# Nanobody edits at a glutamate-rich helical face of FliS

The chemical problem here is a mixed surface. The target is the flagellar export chaperone FliS from Bacillota, a protein that holds flagellin subunits before export. The site lies on its helices, where a run of acids (E23, E27, E30, E31, E37 in the sequence below) borders a greasier patch built from A19, Y22, L26, W100 and A107, with polar Q97, Q101, T104, T108 and N111 close by. A binder has to answer the negative charge and also bury something oily.

Target sequence: MGFLTEEWIYQKNSQQLTALLYEGLLECLEEAIAALEQKDYWKANKQLQKGNDILRRLGAGLRYDAGIIAHQLDALYNYMAERLIEANMKKDVKIVQEVWQLTTTIATAWNEALKSGASSSQTARKPKTAAYEQFIAYEQS

Starting nanobody: EVQLVESGGGLVQTGDSLRLSCAASGSISSIRYAAWFRQAPGKQRELVARVNNKGRTYYADFAKVRFTISRDTAKQTVYLQMSSLRPEDTAVYYCAVILRVIQYWGQGTQVTVSS

Predicted structure:
Amino acid sequence: MGFLTEEWIYQKNSQQLTALLYEGLLECLEEAIAALEQKDYWKANKQLQKGNDILRRLGAGLRYDAGIIAHQLDALYNYMAERLIEANMKKDVKIVQEVWQLTTTIATAWNEALKSGASSSQTARKPKTAAYEQFIAYEQS
Amino acid sequence: EVQLVESGGGLVQTGDSLRLSCAASGSISSIRYAAWFRQAPGKQRELVARVNNKGRTYYADFAKVRFTISRDTAKQTVYLQMSSLRPEDTAVYYCAVILRVIQYWGQGTQVTVSS
């Protein structure tokens, strides 16, 4: 009885942490964009490093025993981190905005997976194809 | 649940101005970000402008001079003031908002700029 309650609480806390990490990522990327536009490269560097740390934490929270969706998310988080490193080197606002938008796409898809219920989150699904196509569309625009 | 209703689109001539409005309704606690996107026929949807809940803005290069995004938090309404319109601005314009981290989209309003 008690350990089932504790498992549910841990799952709930993990979902809340994931949401907070997405929220923090959007916030620091937006602050990085504003700093870059003002040529405040010290602040931009700090915010982009914070964004990379958040992406690392998101990747670390994936459960690889859950299957292929965790690997696809890990690849996306790694891609986003690489893009932020490039943005910081080039001081390129457009790359940061690209990652900002991808964050909203991923977070929205994640929330839809949660609302589709335990059956979706506990089995592999192919919403990743749609997210990949959206990702390609945003990169090409 | 959030509904977004765009208005203010239409047919105008080159050089005209137009103001788009986006009214947000439903169970809304706080809008963190609001944005306008556009999509011309055969092209991909592209960001026009974004504003956060502190009034900080970001504009695509084509919009930086001619367009202004703003919001009225009390009315939960987002505006796009477009000036010096050109035929290449012809597109469906979409409102989007982000509550916490979830992005919601409107159905779009057509803007057509004739020569």

Binder residues are numbered sequentially along the chain shown, not by an antibody scheme. The outcomes below, like the structures, were computed by a model; nobody measured binding.

In the starting model, CDR1 residue R32 paired with E23 and E27, while Y33 hydrogen-bonded to E30 and packed on L26, E30 and W100. In CDR2, R50 met Q97 and W100, R56 paired with E30, and Y58 packed on I33, V93 and Q97. CDR3 supplied I98, R100, V101, I102 and Q103. Each mutant was compared with the running best at that point.

## T57N + I102H

With T57N in CDR2 and I102H in CDR3, the mutant was much less likely to bind, by the model. T57 had only grazed the target's E37, whereas I102 had packed on T108 and N111. The model settled on no reliable placement for the mutant, so there are no new contacts to read. Swapping an oily side chain for a polar histidine may have cost packing, but the two edits can't be separated. The running best was unchanged.

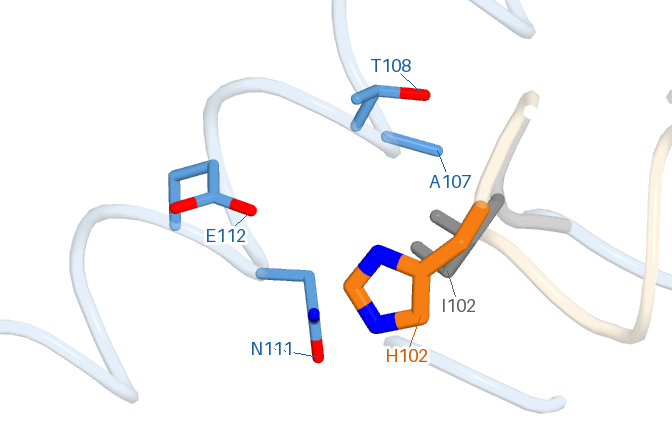
I102H laid onto the earlier pose, with target residues A107, T108, N111 and E112; the old side chain is gray, the new one orange and the target's residues blue. Dashes in these pictures mark polar contacts in a single prediction; the description keeps to bonds found in a majority of the models.

## T57Y + R100Y

T57Y in CDR2 together with R100Y in CDR3 was predicted to weaken binding greatly. R100 had packed on the target's E23 and formed a salt bridge with it; T57 again had only a marginal contact with E37. The mutant's pose was too uncertain to interpret. Tyrosine carries no positive charge to offset E23, a likely part of the loss, though T57Y may have contributed. The starting design remained the running best.

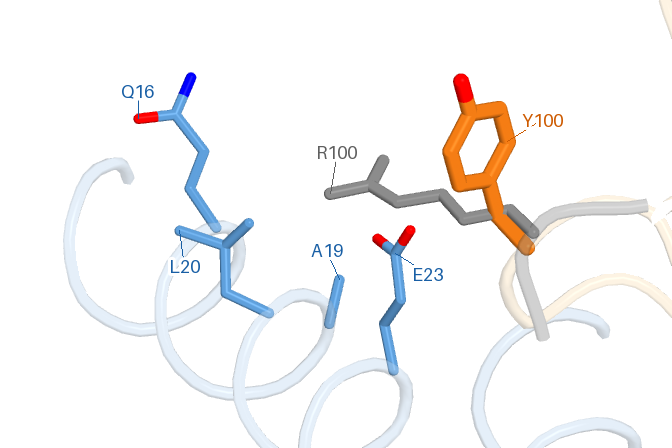
R100Y near target residues Q16, A19, L20 and E23.

## Y58D + I102V

For Y58D in CDR2 plus I102V in CDR3, predicted affinity fell sharply. Y58 had packed on I33, V93 and Q97 of the target, and I102 on T108 and N111. No trustworthy arrangement came out for the mutant. Aspartate replaces an aromatic ring with a small, charged group, which probably suits that packing spot poorly; the effect of the milder I102V is hidden by its partner. Neither edit was kept.

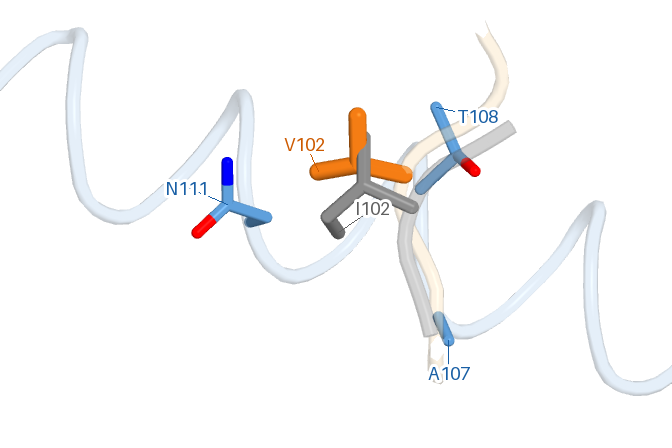
I102V laid onto the earlier pose, with target residues A107, T108 and N111.

## R32A + I98F

The predicted effect of R32A in CDR1 and I98F in CDR3 was strongly negative. R32 had bridged to both E23 and E27, and I98 had packed on W100 and T104. The model could not place the mutant with confidence. Alanine leaves those two target acids without their positive partner, a plausible cause, but the bulkier phenylalanine could be at fault as well. The running best stood.

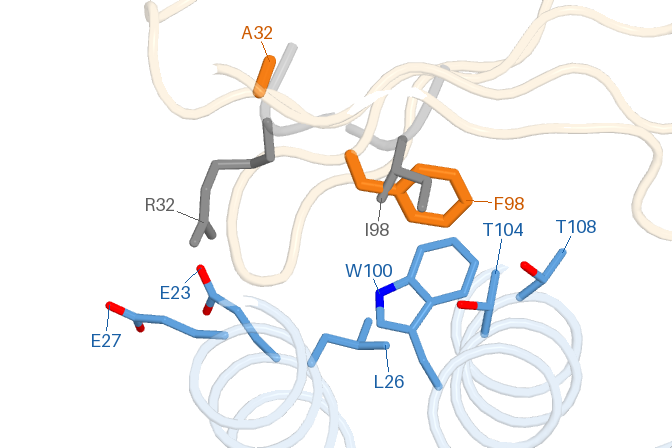
R32A and I98F with target residues E23, L26, E27, W100, T104 and T108.

## Y58N

Y58N, a lone edit in CDR2, made the mutant much less likely to bind, by the model. This time the whole loss belongs to position 58, where the tyrosine had packed on I33, V93 and Q97. The asparagine mutant had no dependable pose. Asparagine is small, polar and uncharged, so the missing aromatic ring is the likeliest reason. Y58 stayed in the running best.

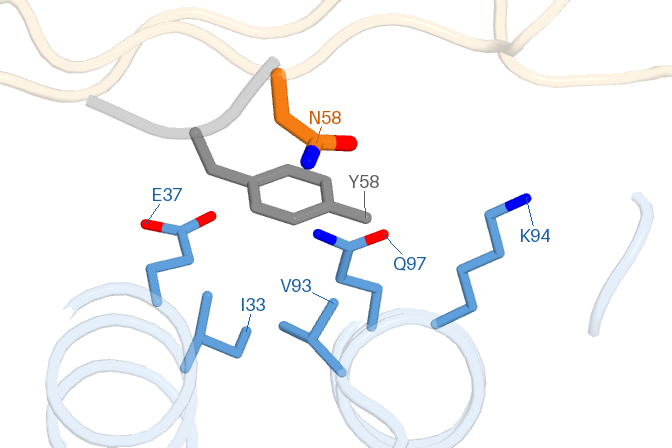
Y58N beside target residues I33, E37, V93, K94 and Q97.

## R56S

R56S, also a single CDR2 edit, was predicted to weaken binding by a wide margin. R56 had formed a salt bridge with E30 and rested against A34. What serine did instead is unknown, as the predicted pose was unreliable. Serine is short and neutral, so it can't replace an arginine facing acids, which probably explains the drop. The running best kept R56.

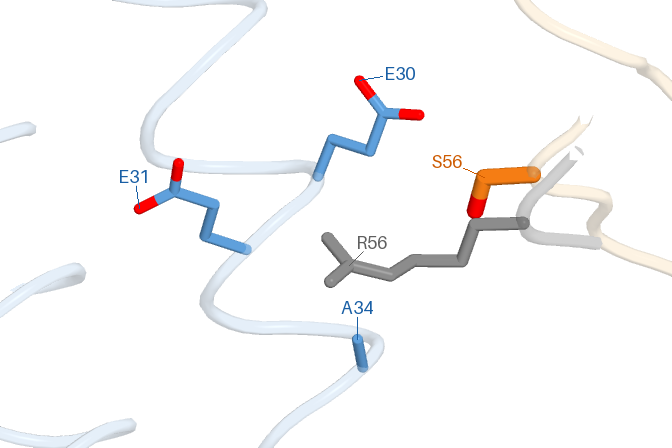
R56S near target residues E30, E31 and A34.

## R100S + V101R

With R100S and V101R, neighbors in CDR3, predicted affinity dropped steeply. R100 had paired with E23, while V101 had packed on Y22, E23, L26 and A107. The pair in effect shifted the positive charge one residue along, and the model found no convincing pose. Putting a charged arginine where an oily valine had been buried against the target is a likely problem, though losing R100 may matter just as much. The running best did not change.

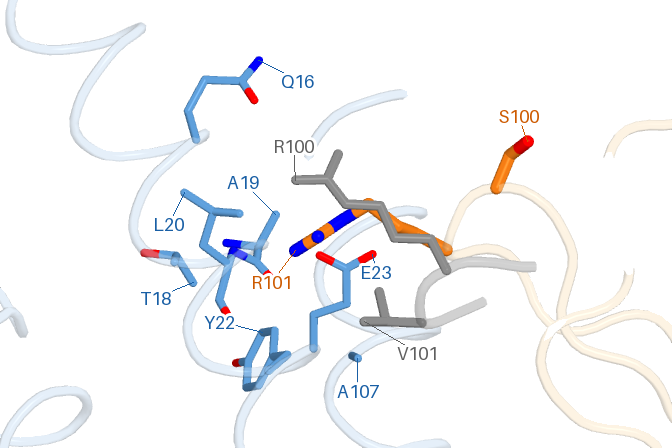
R100S and V101R laid onto the earlier pose, with target residues Q16, T18, A19, L20, Y22, E23 and A107.

## I28T + R32K

I28T and R32K, both in CDR1, were together predicted to strengthen binding. Position 28 had no lasting contact with the target before or after. K32 kept the salt bridge with E27 and packed on it, but gave up the one with E23. Elsewhere, the backbone of V101 gained a hydrogen bond to T104. Lysine preserves the positive charge, which may be why the swap was tolerated; the contacts don't show which edit brought the gain. Both T28 and K32 were carried into the new running best.

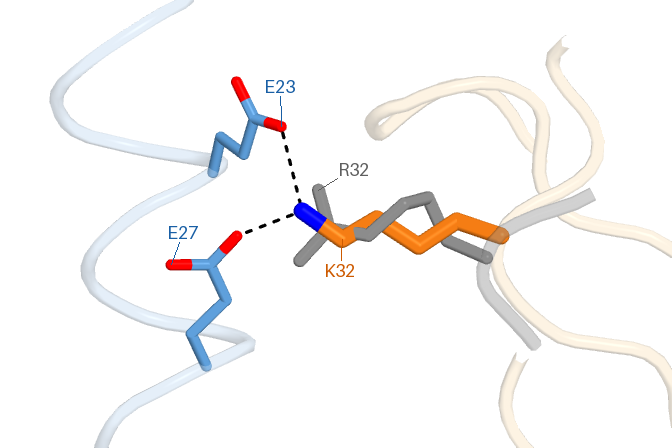
R32K with target residues E23 and E27.

## I98V

I98V, alone in CDR3, made the mutant more likely to bind, by the model. The isoleucine had packed on W100 and T104; the smaller valine made only light contact with L26, W100 and T104. Fewer contacts would not suggest a gain, so the interface doesn't explain this one. V98 joined T28 and K32 in the running best.

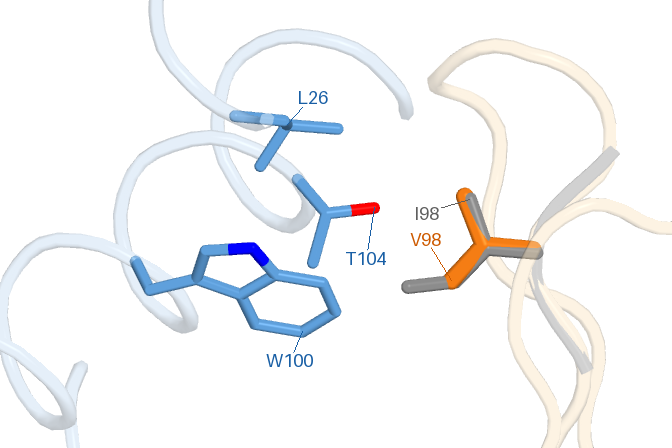
I98V, with the old binder laid onto the new pose, and target residues L26, W100 and T104.

## R56Y + V98M

For R56Y in CDR2 and V98M in CDR3, the predicted effect was negative and large. In the running best, R56 paired with E31 and packed on A34. Y56 kept A34 but had no salt bridge, while M98 packed on T104. Binder residue K54 picked up a salt bridge with E31, yet K32 lost its own with E27 and Y33 lost its contacts with E30. Tyrosine's lack of charge fits the weaker hold on the acids, although V98M may share the blame. R56 and V98 were retained.

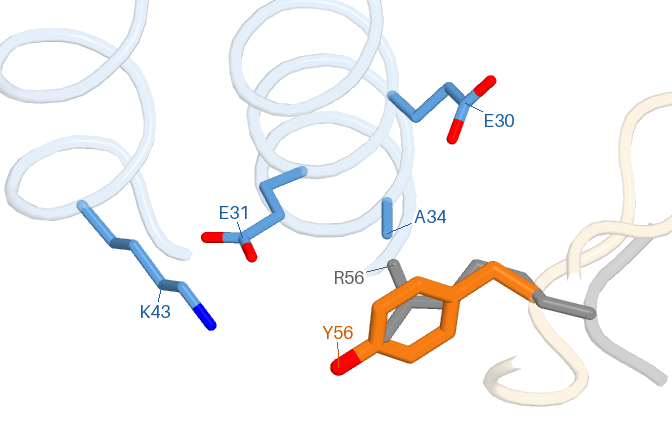
R56Y with target residues E30, E31, A34 and K43.

## R50K + V98P

R50K in CDR2 with V98P in CDR3 was predicted to weaken binding severely. R50 had hydrogen-bonded to Q97 and packed on W100; V98 had touched L26, W100 and T104 lightly. The mutant could not be docked with any certainty. Proline restricts the backbone, which may have disturbed CDR3, but R50K was never tried alone. The running best was left as it was.

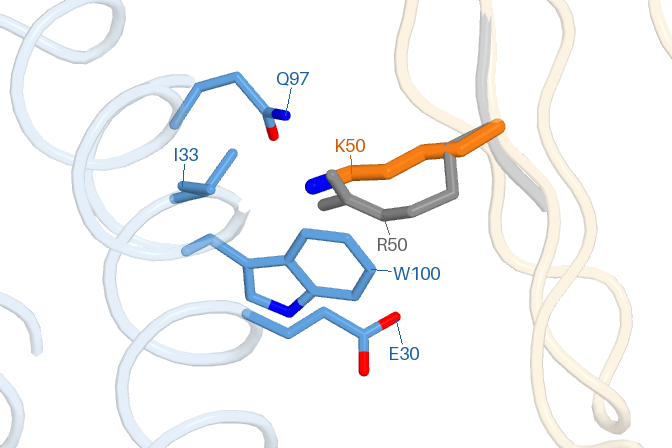
R50K laid onto the earlier pose, with target residues E30, I33, Q97 and W100.

## R50Y + R100E

With R50Y in CDR2 and R100E in CDR3, the mutant was far less likely to bind, by the model. The edits removed R50's contacts with Q97 and W100 and R100's salt bridge with E23, and no firm pose replaced them. Glutamate at position 100 would set a negative charge against the target's own E23, a probable source of repulsion. How much R50Y added is unclear. Both arginines stayed.

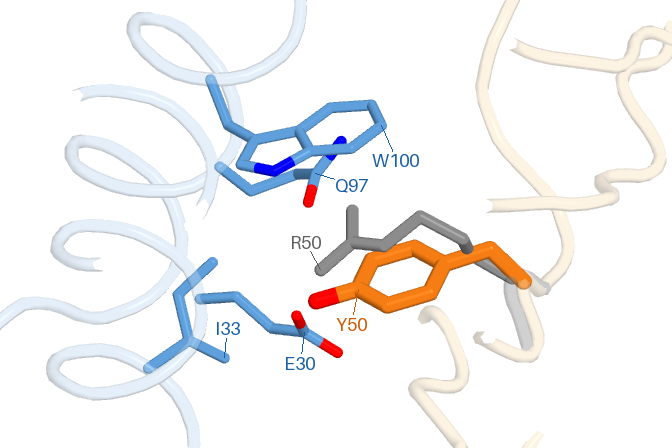
R50Y laid onto the earlier pose, with target residues E30, I33, Q97 and W100.

## N53D + V101I

N53D in CDR2 and V101I in CDR3 had a positive predicted effect as a pair. Position 53 made no stable contact with the target in either version. I101 kept the packing on Y22, E23, L26 and A107, kept the backbone hydrogen bond to T104, and added A19. The slightly larger oily side chain may fill the patch better, but a contribution from D53 can't be excluded. D53 and I101 both entered the running best.

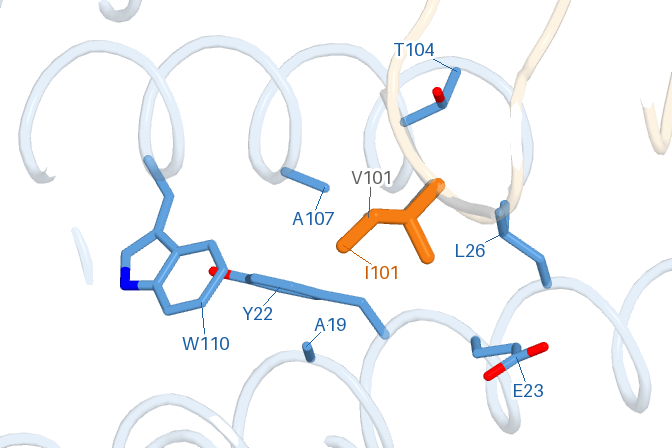
V101I with target residues A19, Y22, E23, L26, T104, A107 and W110.

## R50Y + R56V

R50Y and R56V, both in CDR2, sent predicted affinity down sharply. R50 had contacted Q97 and W100; R56 had paired with E31 and packed on A34. The model offered no pose worth reading. Two positive charges vanished from a loop that faces acids, a reasonable explanation that doesn't say which loss hurt more. The running best held.

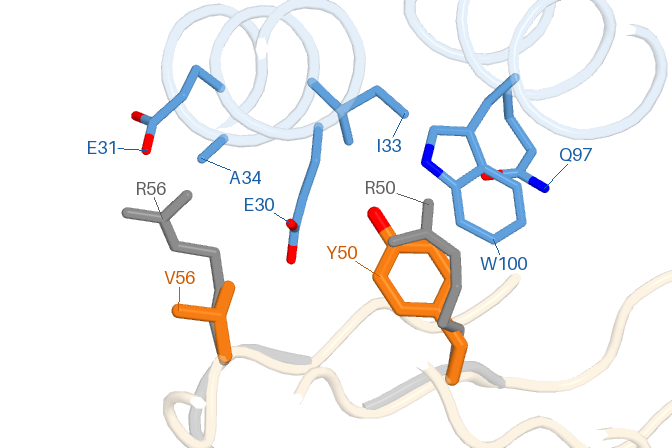
R50Y and R56V laid onto the earlier pose, with target residues E30, E31, I33, A34, Q97 and W100.

## R56Q + I101L

The mutant with R56Q in CDR2 and I101L in CDR3 was predicted to bind much more weakly. Q56 only brushed E30 and A34, without a salt bridge. L101 still packed on A19, Y22, E23 and A107 but lost L26, and its backbone bonded to that of T108 instead of to T104. R100 also lost its contacts with E23. Neutral glutamine can't replace arginine's charge, which probably counted, with I101L a possible second cause. Neither edit was adopted.

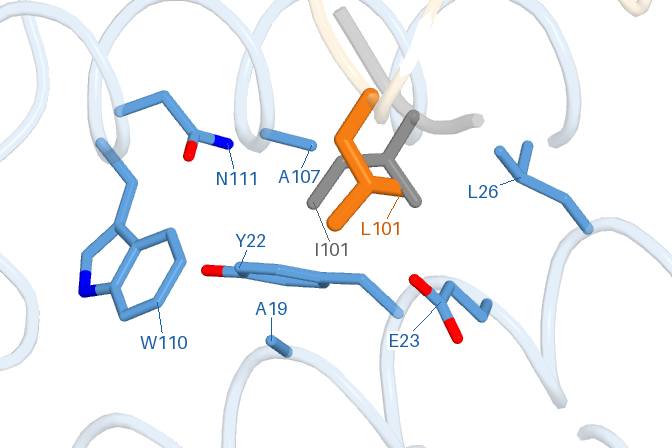
I101L with target residues A19, Y22, E23, L26, A107, W110 and N111.

## K32R + I101Y

K32R in CDR1 and I101Y in CDR3 together had a strongly negative predicted effect. K32 had bridged to E27, and I101 had packed on A19, Y22, E23, L26 and A107. No confident model of the mutant emerged. Since arginine keeps the charge at position 32, the bulkier, more polar tyrosine at 101 is the likelier suspect, but this pair doesn't settle it. K32 and I101 remained.

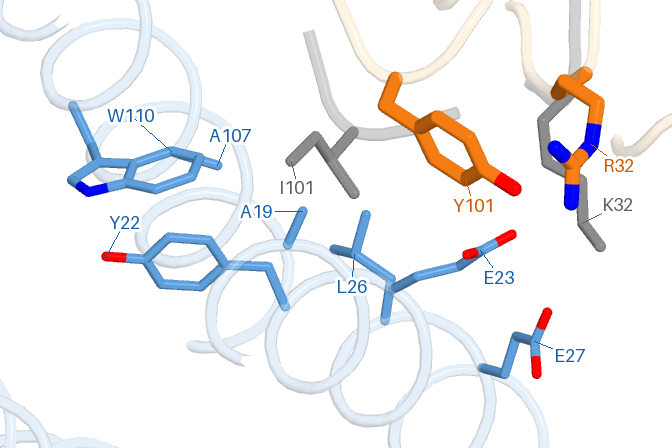
K32R and I101Y laid onto the earlier pose, with target residues A19, Y22, E23, L26, E27, A107 and W110.

## Y33R

Y33R, a single CDR1 edit, made the mutant much less likely to bind, by the model. Y33 had hydrogen-bonded to E30 and packed on E30 and W100. R33 formed salt bridges with E23 and E30 and packed on L26, but the whole pose shifted: F37 lost Q101, L47 lost Q97, Y58 lost E37, and R56 came near the like-charged K43 of the target. The new charge pairs apparently didn't make up for the lost aromatic and the contacts that went with it. Y33 was kept.

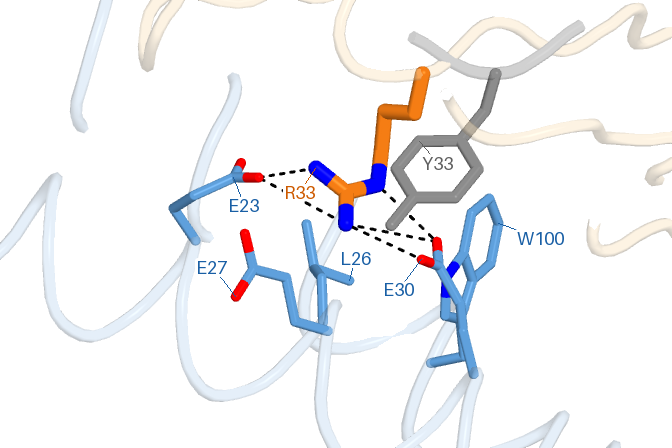
Y33R with target residues E23, L26, E27, E30 and W100.

## The overall best design

The best design was the one carrying I28T, R32K, N53D, I98V and V101I. It was predicted to bind far better than the start, with a confident modelled interface.

Final sequence: EVQLVESGGGLVQTGDSLRLSCAASGSTSSIKYAAWFRQAPGKQRELVARVNDKGRTYYADFAKVRFTISRDTAKQTVYLQMSSLRPEDTAVYYCAVVLRIIQYWGQGTQVTVSS

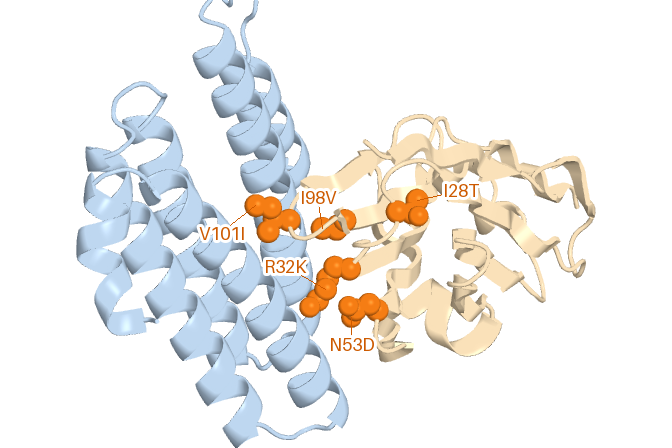
The whole final complex, with the target pale blue, the binder pale orange and the side chains that differ from the start as orange spheres.

## What this target wants from a binder

The predictions favor positive side chains facing the acids. R56 has the clearest case: serine alone was costly, and tyrosine, valine and glutamine each failed in company. R100 opposite E23 and a positive residue at 32 near E27 look valuable too, though their losses always came in pairs. R50, which meets Q97 and W100, is best left alone, with the same doubt.

Charge is not a cure-all. The predictions favor aromatic tyrosines at 33 and 58, since Y33R and Y58N each failed alone. At 101 they favor a compact oily residue, isoleucine or valine, against A19, Y22, L26 and A107; arginine, leucine and tyrosine all appeared in losing pairs. At 98, valine did better than isoleucine for reasons the contacts don't reveal, while phenylalanine, methionine and proline came only in losing pairs. I102 is worth keeping, although neither of its replacements was tested alone.

What to avoid, on these predictions, is neutralizing the arginines that face the glutamates, adding negative charge opposite E23, or trading the two tyrosines for small polar or charged groups.